Scientist: The nanobody covers a strand and its flanking loops on the target, plus one face of a nearby helix. The strand offers backbone hydrogen-bonding groups and a mix of isoleucine and threonine side chains, and the helix adds a lysine. The target is a nucleoside 2-deoxyribosyltransferase-like protein from Coleophoma. Both chains are numbered sequentially from their first residue.

Target sequence: MATSNFTIITATARAPIIQPSIFLAGAISGSWHKDLTNRLSHLPVTILNPLRTDWEAIGEEDIANPEFRKQTEWEMDMQAAADLVVIYFAPEKQAPVSLLELGVCAASRKGTAKEVVICCPKGYWKRGNVQMVCEQFRIKVTEDLEEFFQVVEERMRLLCEK

Starting nanobody: QVQLQESGGGLVQAGGSLRLSCAASEHSSGINLLGWFRQAPGKEREFVAAIVKSIDFTYYADSVKGRFTISRDNAKRTQYLQMSSLKPEDTAVYYCAAGEETTINNGEEGYDYWGQGTQVTVSS

The two are predicted to dock like this:
């Protein structure tokens, strides 16, 4: 009956999202976006990936910049649409936008089926704040990338079964 | 219109290697999706490998994972499929493809341009 496909939607495409879907939030650091995507590539899931190799082409990060608006509006819309939002807090990055995204996701998921999973290793400069927010909002926090990938894969597998 | 030209096909013994090339006739700033497909006699064309340029991501069919590598050289407007540990079941006509799509899956949807194909034959 249904052909289930692994799908990746990148910024700023607005293709129909075949559920279940996952949004990859968090700082550009190492290869974690690629690694997680590869880990999930055997499942019939949709990856919503905001990563771009042409960031310089966007220009100024200002509300008046149409390209910046298009990117950020896409990111917010996809985070709202996703069944699972994941955020990686790379220890070597300050990632202030990721902190903002955590706050929005934590608050907006109340009373919904939306899932959020965080990876926040030792060394992240605001780790304590991330831990406290996640405890308050009952959000799963992992401490290294392998644990993170295992938890995320299991969550997505369970979502595929629904 | 972008035209794609494959080369590098041929006859090879099982266990051997081949490198396929696919040259584009001109630059297209809109091309984001690069791919390879193959069609064995009497079978449907199937996905082999793809690159999503905007996120620098490569994706492989399970049947070739670990044996094939897709790559590109933007300066030469060329994409490659390096095939290793070849098996008789890899025998097929191999097609390169390209598209402007920012969404990838293992189907042919999203590929706007196709090459004519190059024969790869793996003898047992």
């Amino acid at each position: 009956m249904a052909t289930s496909n692994f799908t990746i939607i990148t910024a700023t495409a607005r293709a129909p999202i075949i559920q279940p879907s996952i949004f990859l939030a968090g700082a550009i650091s190492g290869s974690w976006h690629k690694d997680l995507t590869n880990r999930l590539s055997h499942l019939p899931v949709t990856i919503l990936n905001p990563l771009r190799t042409d960031w310089e082409a966007i220009g100024e990060e200002d509300i008046a910049n149409p390209e910046f608006r298009k990117q950020t509006e896409w990111e917010m819309d996809m985070q709202a649409a996703a069944d699972l939002v994941v955020i990686y807090f790379a220890p070597e990055k300050q990632a202030p936008v990721s902190l903002l995204e955590l706050g929005v996701c934590a608050a907006s998921r109340k009373g919904t089926a939306k899932e959020v999973v965080i990876c926040c290793p030792k060394g992240y400069w605001k780790r304590g704040n991330v831990q406290m927010v996640c405890e308050q909002f009952r959000i799963k926090v992992t401490e290294d990338l392998e644990e993170f990938f295992q938890v995320v894969e299991e969550r997505m597998r369970l979502l595929c079964e629904k | 219109q972008v035209q794609l030209q494959e080369s590098g096909g041929g006859l090879v013994q099982a266990g051997g290697s081949l490198r396929l090339s696919c040259a584009a006739s001109e630059h297209s700033s809109g091309i984001n999706l690069l791919g390879w497909f193959r069609q064995a006699p009497g079978k449907e064309r199937e996905f082999v490998a793809a690159i999503v340029k905007s996120i620098d991501f490569t994706y492989y069919a399970d049947s070739v994972k670990g044996r094939f590598t897709i790559s590109r050289d933007n300066a030469k407007r060329t994409q490659y499929l390096q095939m290793s540990s070849l098996k008789p079941e890899d025998t097929a006509v191999y097609y390169c493809a390209a598209g402007e799509e920012t969404t990838i899956n293992n189907g042919e949807e999203g590929y706007d341009y196709w090459g004519q194909g190059t024969q790869v034959t793996v003898s047992s």

Colleague: Every structure and outcome here is computed from modelled interfaces; none is measured, so real binding is unknown. In the starting model, two loops do most of the work. In CDR3, the backbones of the nanobody's Thr102 and Ile104 pair with the target's Thr10 and Ile8. In CDR2, Ile55 packs against the target's Thr10, Asn49 and Leu51, Phe57 covers Ile8, Lys34, Thr37 and Asn38, and Asp56 forms a salt bridge with Lys34.

Scientist: The first mutant changes threonine 103 to leucine, in CDR3. The threonine only grazes the target's Thr7, Ile8, Ile9, Ala13 and Ala15. What happens?

Colleague: Predicted binding is greatly improved, so Leu103 is carried forward. Its backbone now pairs with the target's Ile8 and its side chain packs there too. The likely reason is that leucine offers more nonpolar surface to the isoleucine than threonine does.

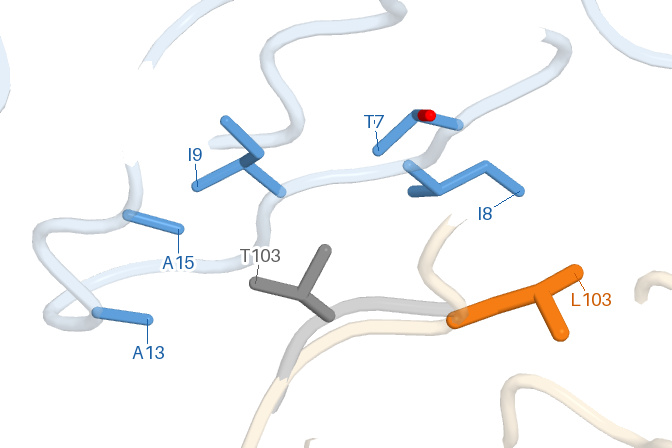
Close-up of threonine 103 to leucine, with the old side chain gray, the new one orange and target residues Thr7, Ile8, Ile9, Ala13 and Ala15 blue. Throughout, dashed lines are the polar contacts of just the one model drawn; the description keeps to bonds found in a majority of the models.

Scientist: Next, three replacements on that running best: lysine 53 to serine, threonine 102 to valine, and leucine 103 back to threonine. Lys53 packs on the target's Thr53, Thr102 on Ile9, and Leu103 on Ile8.

Colleague: Predicted affinity is lower, and the running best stays as it was. Ser53 hardly reaches the target's Thr53. Val102 gains a backbone pairing with Thr10, but Thr103 shifts to Ala15 and loses its hold on Ile8. Less nonpolar contact with Ile8 may contribute, though the three changes can't be separated.

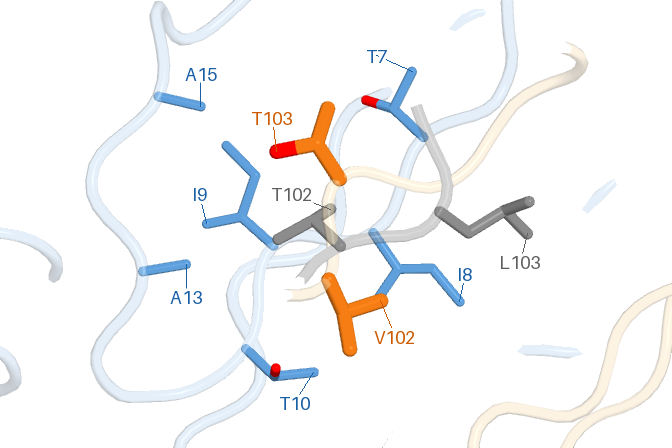
Close-up of threonine 102 to valine and leucine 103 to threonine, with target residues Thr7, Ile8, Ile9, Thr10, Ala13 and Ala15.

Scientist: Leucine 103 goes back to threonine again in the next mutant, this time with leucine 34 to valine and asparagine 105 to leucine. Leu34, in CDR1, has no steady contact with the target. The Asn105 side chain hydrogen-bonds to the backbone of the target's Asn5, and its backbone pairs with Phe6.

Colleague: This one is predicted to bind better, and all three replacements are carried forward. The running best now has Val34, Thr103 and Leu105. Leu105 keeps the backbone pairing with Phe6 and packs on Phe6, Thr7 and Ile8, while Thr103 still pairs with Ile8 through its backbone. The new nonpolar packing at 105 is a plausible source of the gain, but this mutant alone doesn't prove it.

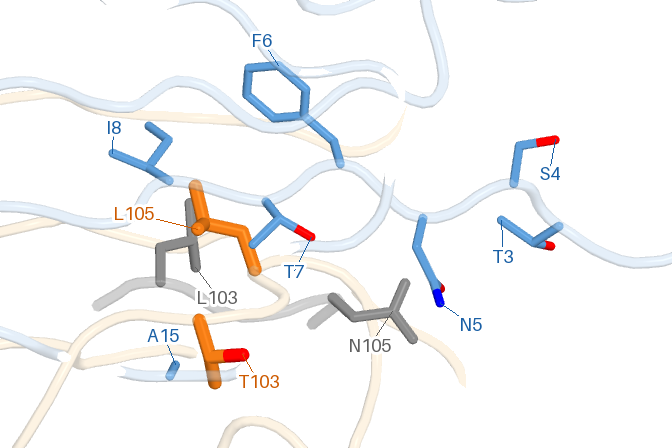
Close-up of asparagine 105 to leucine and leucine 103 to threonine, with target residues Thr3, Ser4, Asn5, Phe6, Thr7, Ile8 and Ala15.

Scientist: Now CDR2: serine 54 to aspartate, phenylalanine 57 to arginine, and threonine 58 to isoleucine. Ser54 lightly touches the target's Thr10 and Thr53, Phe57 packs on Phe6, Ile8, Thr37 and Asn38, and Thr58 brushes Asn38.

Colleague: Predicted binding is sharply reduced, and none of the three is kept. The model finds no placement it can trust, so there are no new contacts to read. Arginine gives up the aromatic ring and brings a positive charge near the target's Lys34, which may hurt, but the cause isn't isolated.

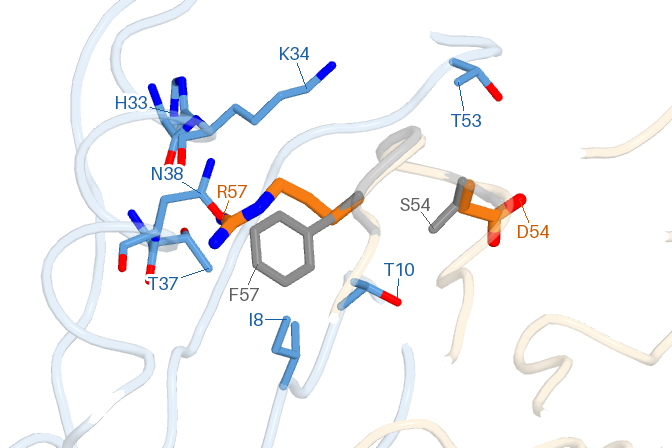
Close-up of phenylalanine 57 to arginine and serine 54 to aspartate, laid onto the earlier design's pose, with target residues Ile8, Thr10, His33, Lys34, Thr37, Asn38 and Thr53.

Scientist: What about serine 54 to asparagine, isoleucine 55 to asparagine, and aspartate 56 to glutamine? Ile55 packs on the target's Ile8, Thr10 and Leu51. Asp56 has its salt bridge with Lys34 and a backbone hydrogen bond to the same residue.

Colleague: Predicted affinity is much lower, and the running best is unchanged. Again no reliable arrangement emerges. Polar asparagine is a poor match for the nonpolar surface that Ile55 covers, which may be part of the problem.

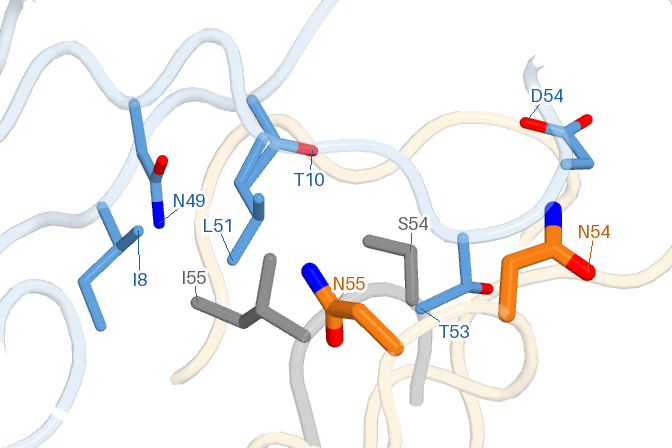
Close-up of isoleucine 55 to asparagine and serine 54 to asparagine, with target residues Ile8, Thr10, Asn49, Leu51, Thr53 and Asp54.

Scientist: The next mutant combines lysine 53 to serine, threonine 102 to valine, and leucine 105 to valine. Lys53 now has no steady contact. The Thr102 side chain hydrogen-bonds with the target's Thr10 and with the backbone of Ile8 and Thr10, and Leu105 holds Phe6, Thr7 and Ile8.

Colleague: A large drop in predicted binding, so these are dropped. Here the pose is readable. Val102 packs on Ile8 and Thr10 and pairs with Thr10 through its backbone, but its side chain can't hydrogen-bond. Val105 keeps only Ile8, losing Phe6 and Thr7. The shorter side chain at 105 and the lost polar contacts at 102 are both candidates.

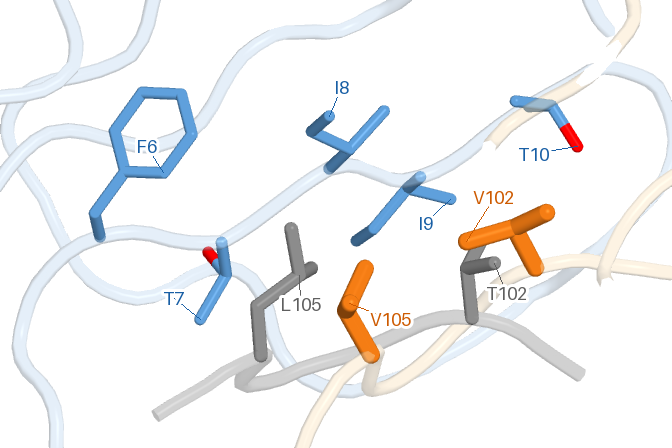
Close-up of threonine 102 to valine and leucine 105 to valine, with target residues Phe6, Thr7, Ile8, Ile9 and Thr10.

Scientist: Then serine 54 to isoleucine, threonine 102 to tyrosine, and threonine 103 to leucine. Ser54 and Thr102 have the contacts already described, and Thr103 pairs with the target's Ile8 through its backbone.

Colleague: The prediction is far worse, and the running best stands. With no dependable pose, the contacts can't explain it. Tyrosine is much larger than the threonine it replaces and may not fit, but Leu103 can't be judged from this mixture.

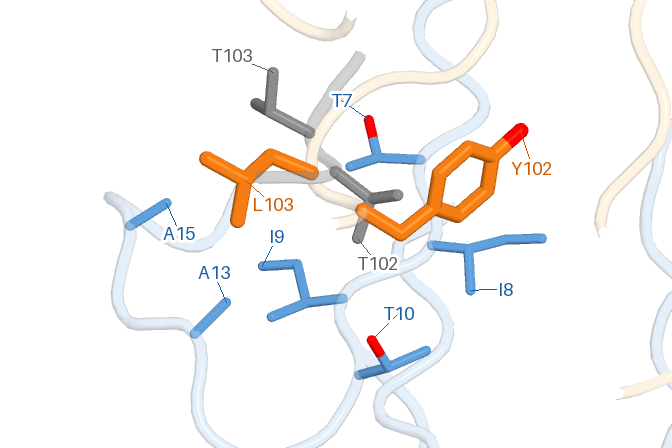
Close-up of threonine 102 to tyrosine and threonine 103 to leucine, with target residues Thr7, Ile8, Ile9, Thr10, Ala13 and Ala15.

Scientist: A seemingly milder set: isoleucine 55 to leucine, phenylalanine 57 to isoleucine, and glutamate 109 to asparagine. Ile55 and Phe57 pack as before, and Glu109 just grazes the target's Asn5.

Colleague: Even so, predicted binding is strongly reduced, and nothing is carried forward. The model can't settle the complex. Isoleucine is nonpolar but lacks the flat ring of Phe57, a possible reason that remains tangled with the other two changes.

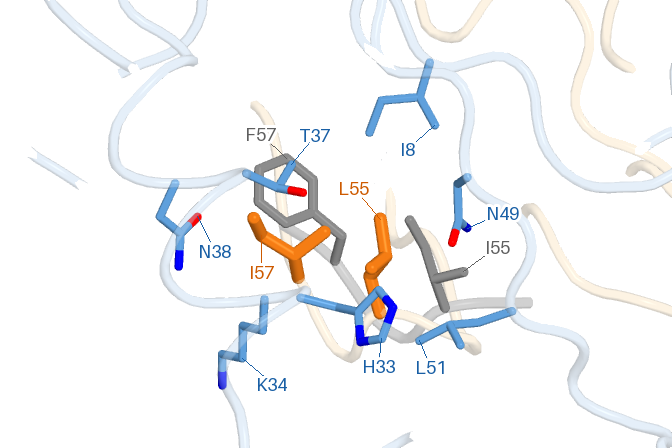
Close-up of isoleucine 55 to leucine and phenylalanine 57 to isoleucine, with target residues Ile8, His33, Lys34, Thr37, Asn38, Asn49 and Leu51.

Scientist: Threonine 102 to valine and leucine 105 to valine return, now with asparagine 32 to aspartate in CDR1. Asn32 hydrogen-bonds to the target's Thr10.

Colleague: Predicted affinity again falls a long way, and the running best holds. Asp32 only skims Thr10 and Thr53. Val102 packs on Ile8 and Thr10 without the side-chain hydrogen bonds, and Val105 reaches only Ile8. Ser54 gains contacts with Asn49 and Arg52, yet Ile55 lets go of Ile8 and Thr10. The smaller valine at 105 probably covers too little, though the blame is shared.

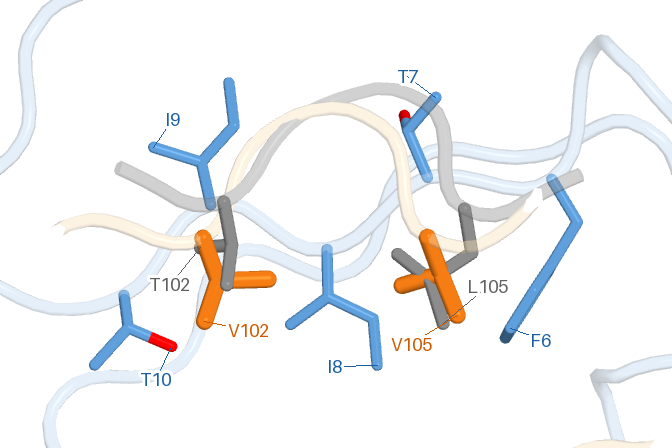
Close-up of threonine 102 to valine and leucine 105 to valine, with target residues Phe6, Thr7, Ile8, Ile9 and Thr10.

Scientist: A single replacement now: aspartate 56 to serine. That takes away the negative charge facing the target's Lys34.

Colleague: Predicted binding is essentially unchanged. With no gain, Asp56 stays in the running best. Ser56 loses the salt bridge but keeps the backbone hydrogen bond to Lys34, which suggests the charge pair adds little in this model.

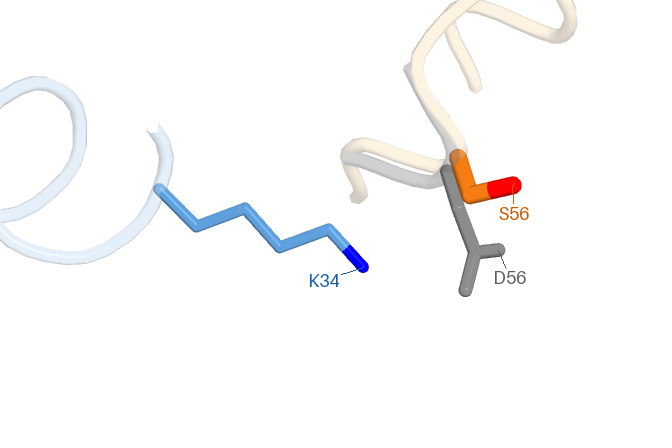
Close-up of aspartate 56 to serine, with target residue Lys34.

Scientist: Does a larger residue work there? This mutant has aspartate 56 to tyrosine, with asparagine 32 to serine and phenylalanine 57 to leucine. The old residues are the Thr10 hydrogen-bonder, the Lys34 partner and the aromatic packer.

Colleague: Predicted affinity is much lower, and all three are set aside. No credible pose is available. Loss of the ring at 57 is one reasonable suspect, tyrosine's bulk at 56 another.

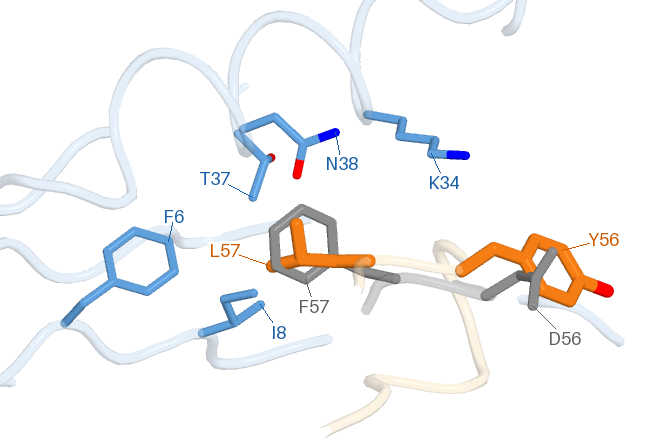
Close-up of phenylalanine 57 to leucine and aspartate 56 to tyrosine, with target residues Phe6, Ile8, Lys34, Thr37 and Asn38.

Scientist: Next come valine 52 to glutamine, phenylalanine 57 to glycine, and tyrosine 59 to tryptophan. Val52 lightly touches the target's Ile8 and Thr10, and Tyr59 packs on Phe6 and Ser41.

Colleague: Another severe loss in predicted binding, with the running best untouched. The placement is too uncertain to interpret. Glycine has no side chain to replace the packing of Phe57, which likely matters, while the tryptophan can't be judged separately.

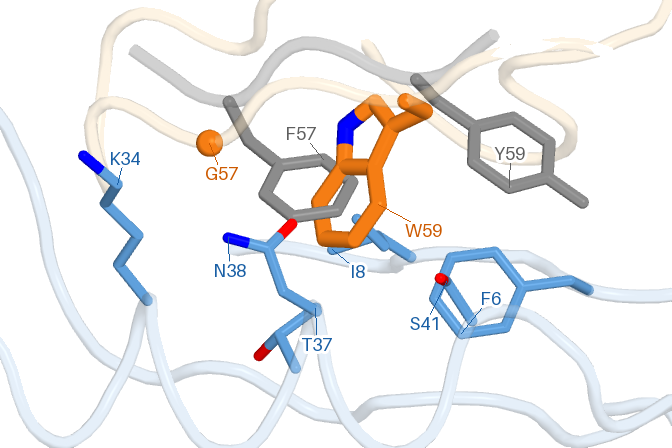
Close-up of tyrosine 59 to tryptophan and phenylalanine 57 to glycine, with target residues Phe6, Ile8, Lys34, Thr37, Asn38 and Ser41.

Scientist: Leucine 105 to tyrosine, alone. It tests whether an aromatic side chain can take over the packing on the target's Phe6, Thr7 and Ile8.

Colleague: It can't, according to the prediction: binding is greatly reduced, and Leu105 remains. Because this is a lone change, the loss belongs to it. No firm pose shows why, but tyrosine is bulkier and more polar than leucine, so a poor fit is likely.

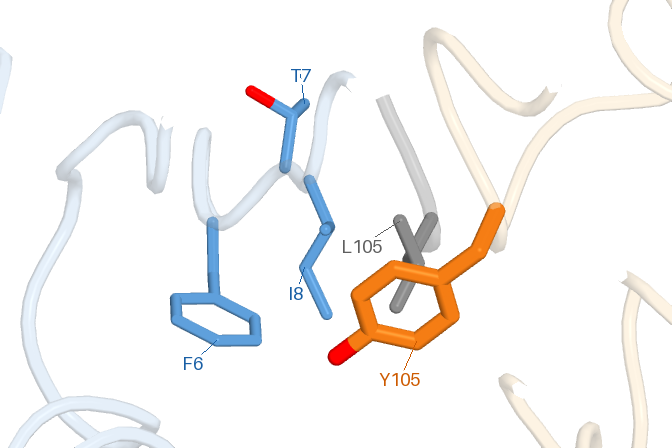
Close-up of leucine 105 to tyrosine, with target residues Phe6, Thr7 and Ile8.

Scientist: Another lone replacement: serine 54 to tyrosine. The serine has only light contact with the target's Thr10 and Thr53.

Colleague: Predicted binding is reduced, though less drastically, and Ser54 is retained. Tyr54 brushes Thr10, Ala11, Arg52 and Thr53 without settling firmly on any of them. The contacts don't clearly explain the loss; perhaps the added bulk is simply poorly accommodated.

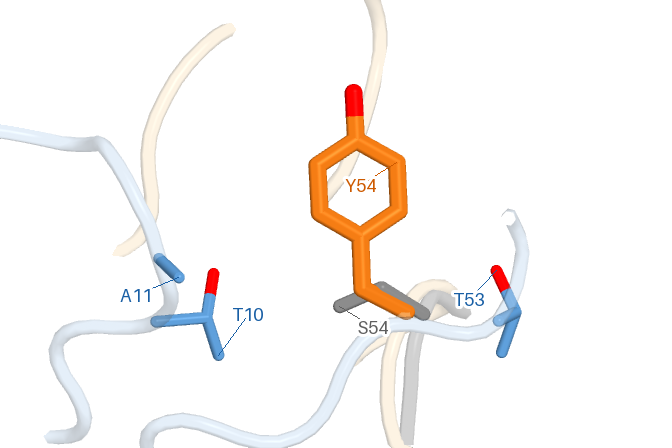
Close-up of serine 54 to tyrosine, with target residues Thr10, Ala11 and Thr53.

Scientist: Serine 54 to valine, aspartate 56 to tyrosine, and asparagine 106 to leucine come together. The Asn106 side chain hydrogen-bonds to the backbone of the target's Ser4 and Phe6, and it packs on Asn5.

Colleague: Predicted affinity drops heavily, and the running best is kept. The model offers no trustworthy pose. Leucine's side chain can't form the hydrogen bonds that Asn106 makes, a plausible contributor among three.

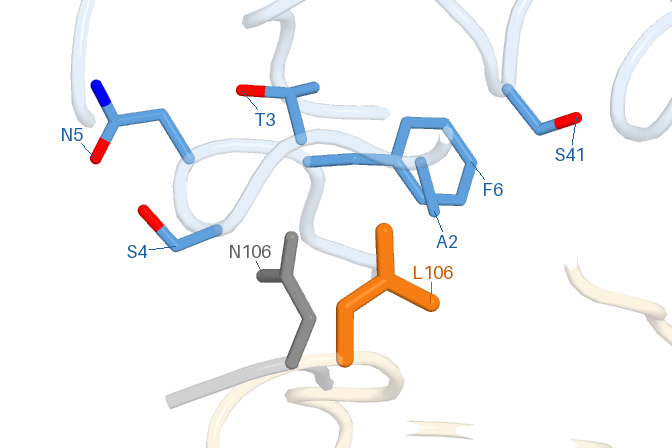
Close-up of asparagine 106 to leucine, with target residues Ala2, Thr3, Ser4, Asn5, Phe6 and Ser41.

Scientist: And leucine 105 to alanine, by itself? It stays nonpolar but is much smaller.

Colleague: Predicted binding is far weaker, so Leu105 stays. Ala105 barely meets Phe6 and Thr7 and loses the backbone pairing with Phe6. Nearby, Thr103 loses its pairing with Ile8, and Ile104 no longer packs on Asn5 and Ile18. Alanine probably leaves too little side chain to hold this part of the loop in place.

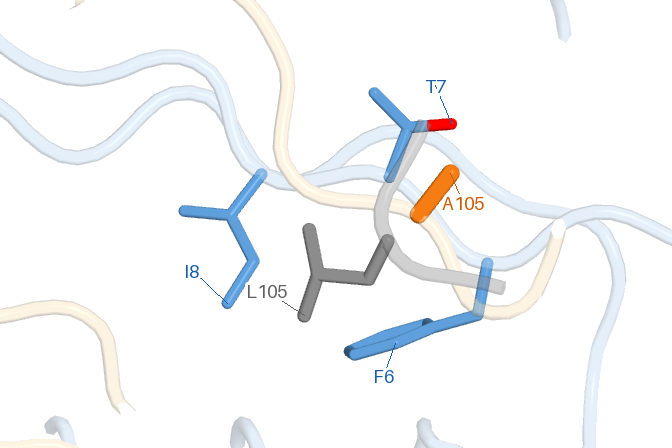
Close-up of leucine 105 to alanine, with target residues Phe6, Thr7 and Ile8.

Scientist: So which design comes out on top?

Colleague: The one with Val34 and Leu105, and with threonine at 103 as in the start. Its predicted binding is far better than the starting design's.

Best design: QVQLQESGGGLVQAGGSLRLSCAASEHSSGINLVGWFRQAPGKEREFVAAIVKSIDFTYYADSVKGRFTISRDNAKRTQYLQMSSLKPEDTAVYYCAAGEETTILNGEEGYDYWGQGTQVTVSS

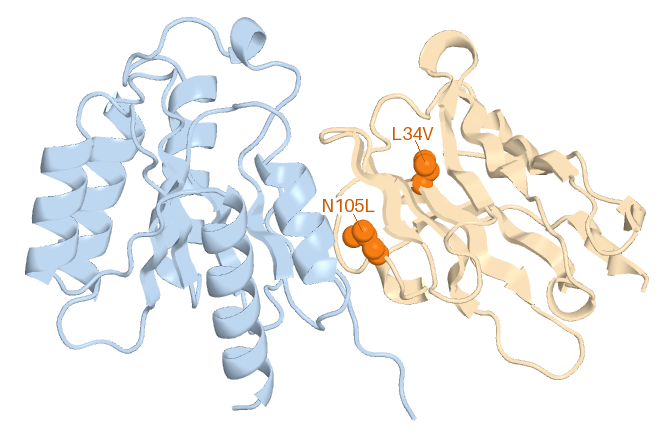
The whole complex, with the target pale blue, the binder pale orange and the side chains that differ from the start, Val34 and Leu105, as orange spheres.

Scientist: What does this target want from a binder?

Colleague: The predictions favor a CDR3 that pairs with the target's strand and the loop before it, with a mid-sized nonpolar side chain at 105. Leucine is the clearest lesson: alanine and tyrosine each fail alone, and valine appears only in losing combinations. Position 103 depends on context, since leucine helps beside Asn105 while threonine serves well beside Leu105.

Elsewhere the evidence is less direct. Threonine at 102 and asparagine at 106 supply side-chain hydrogen bonds, and every mutant that replaces either one loses, always in company. Asn32 follows the same pattern. In CDR2, the model favors nonpolar Ile55 and aromatic Phe57 and Tyr59, again without isolated tests. Keep 54 small: tyrosine alone lowers predicted affinity, and the other replacements there appear only in losing groups. Position 56 accepts serine, so its charge looks dispensable, but tyrosine there appears only in failures. The effect of Val34 is unresolved. Above all, avoid shrinking or enlarging the side chain at 105, and be wary of changing several contact residues at once.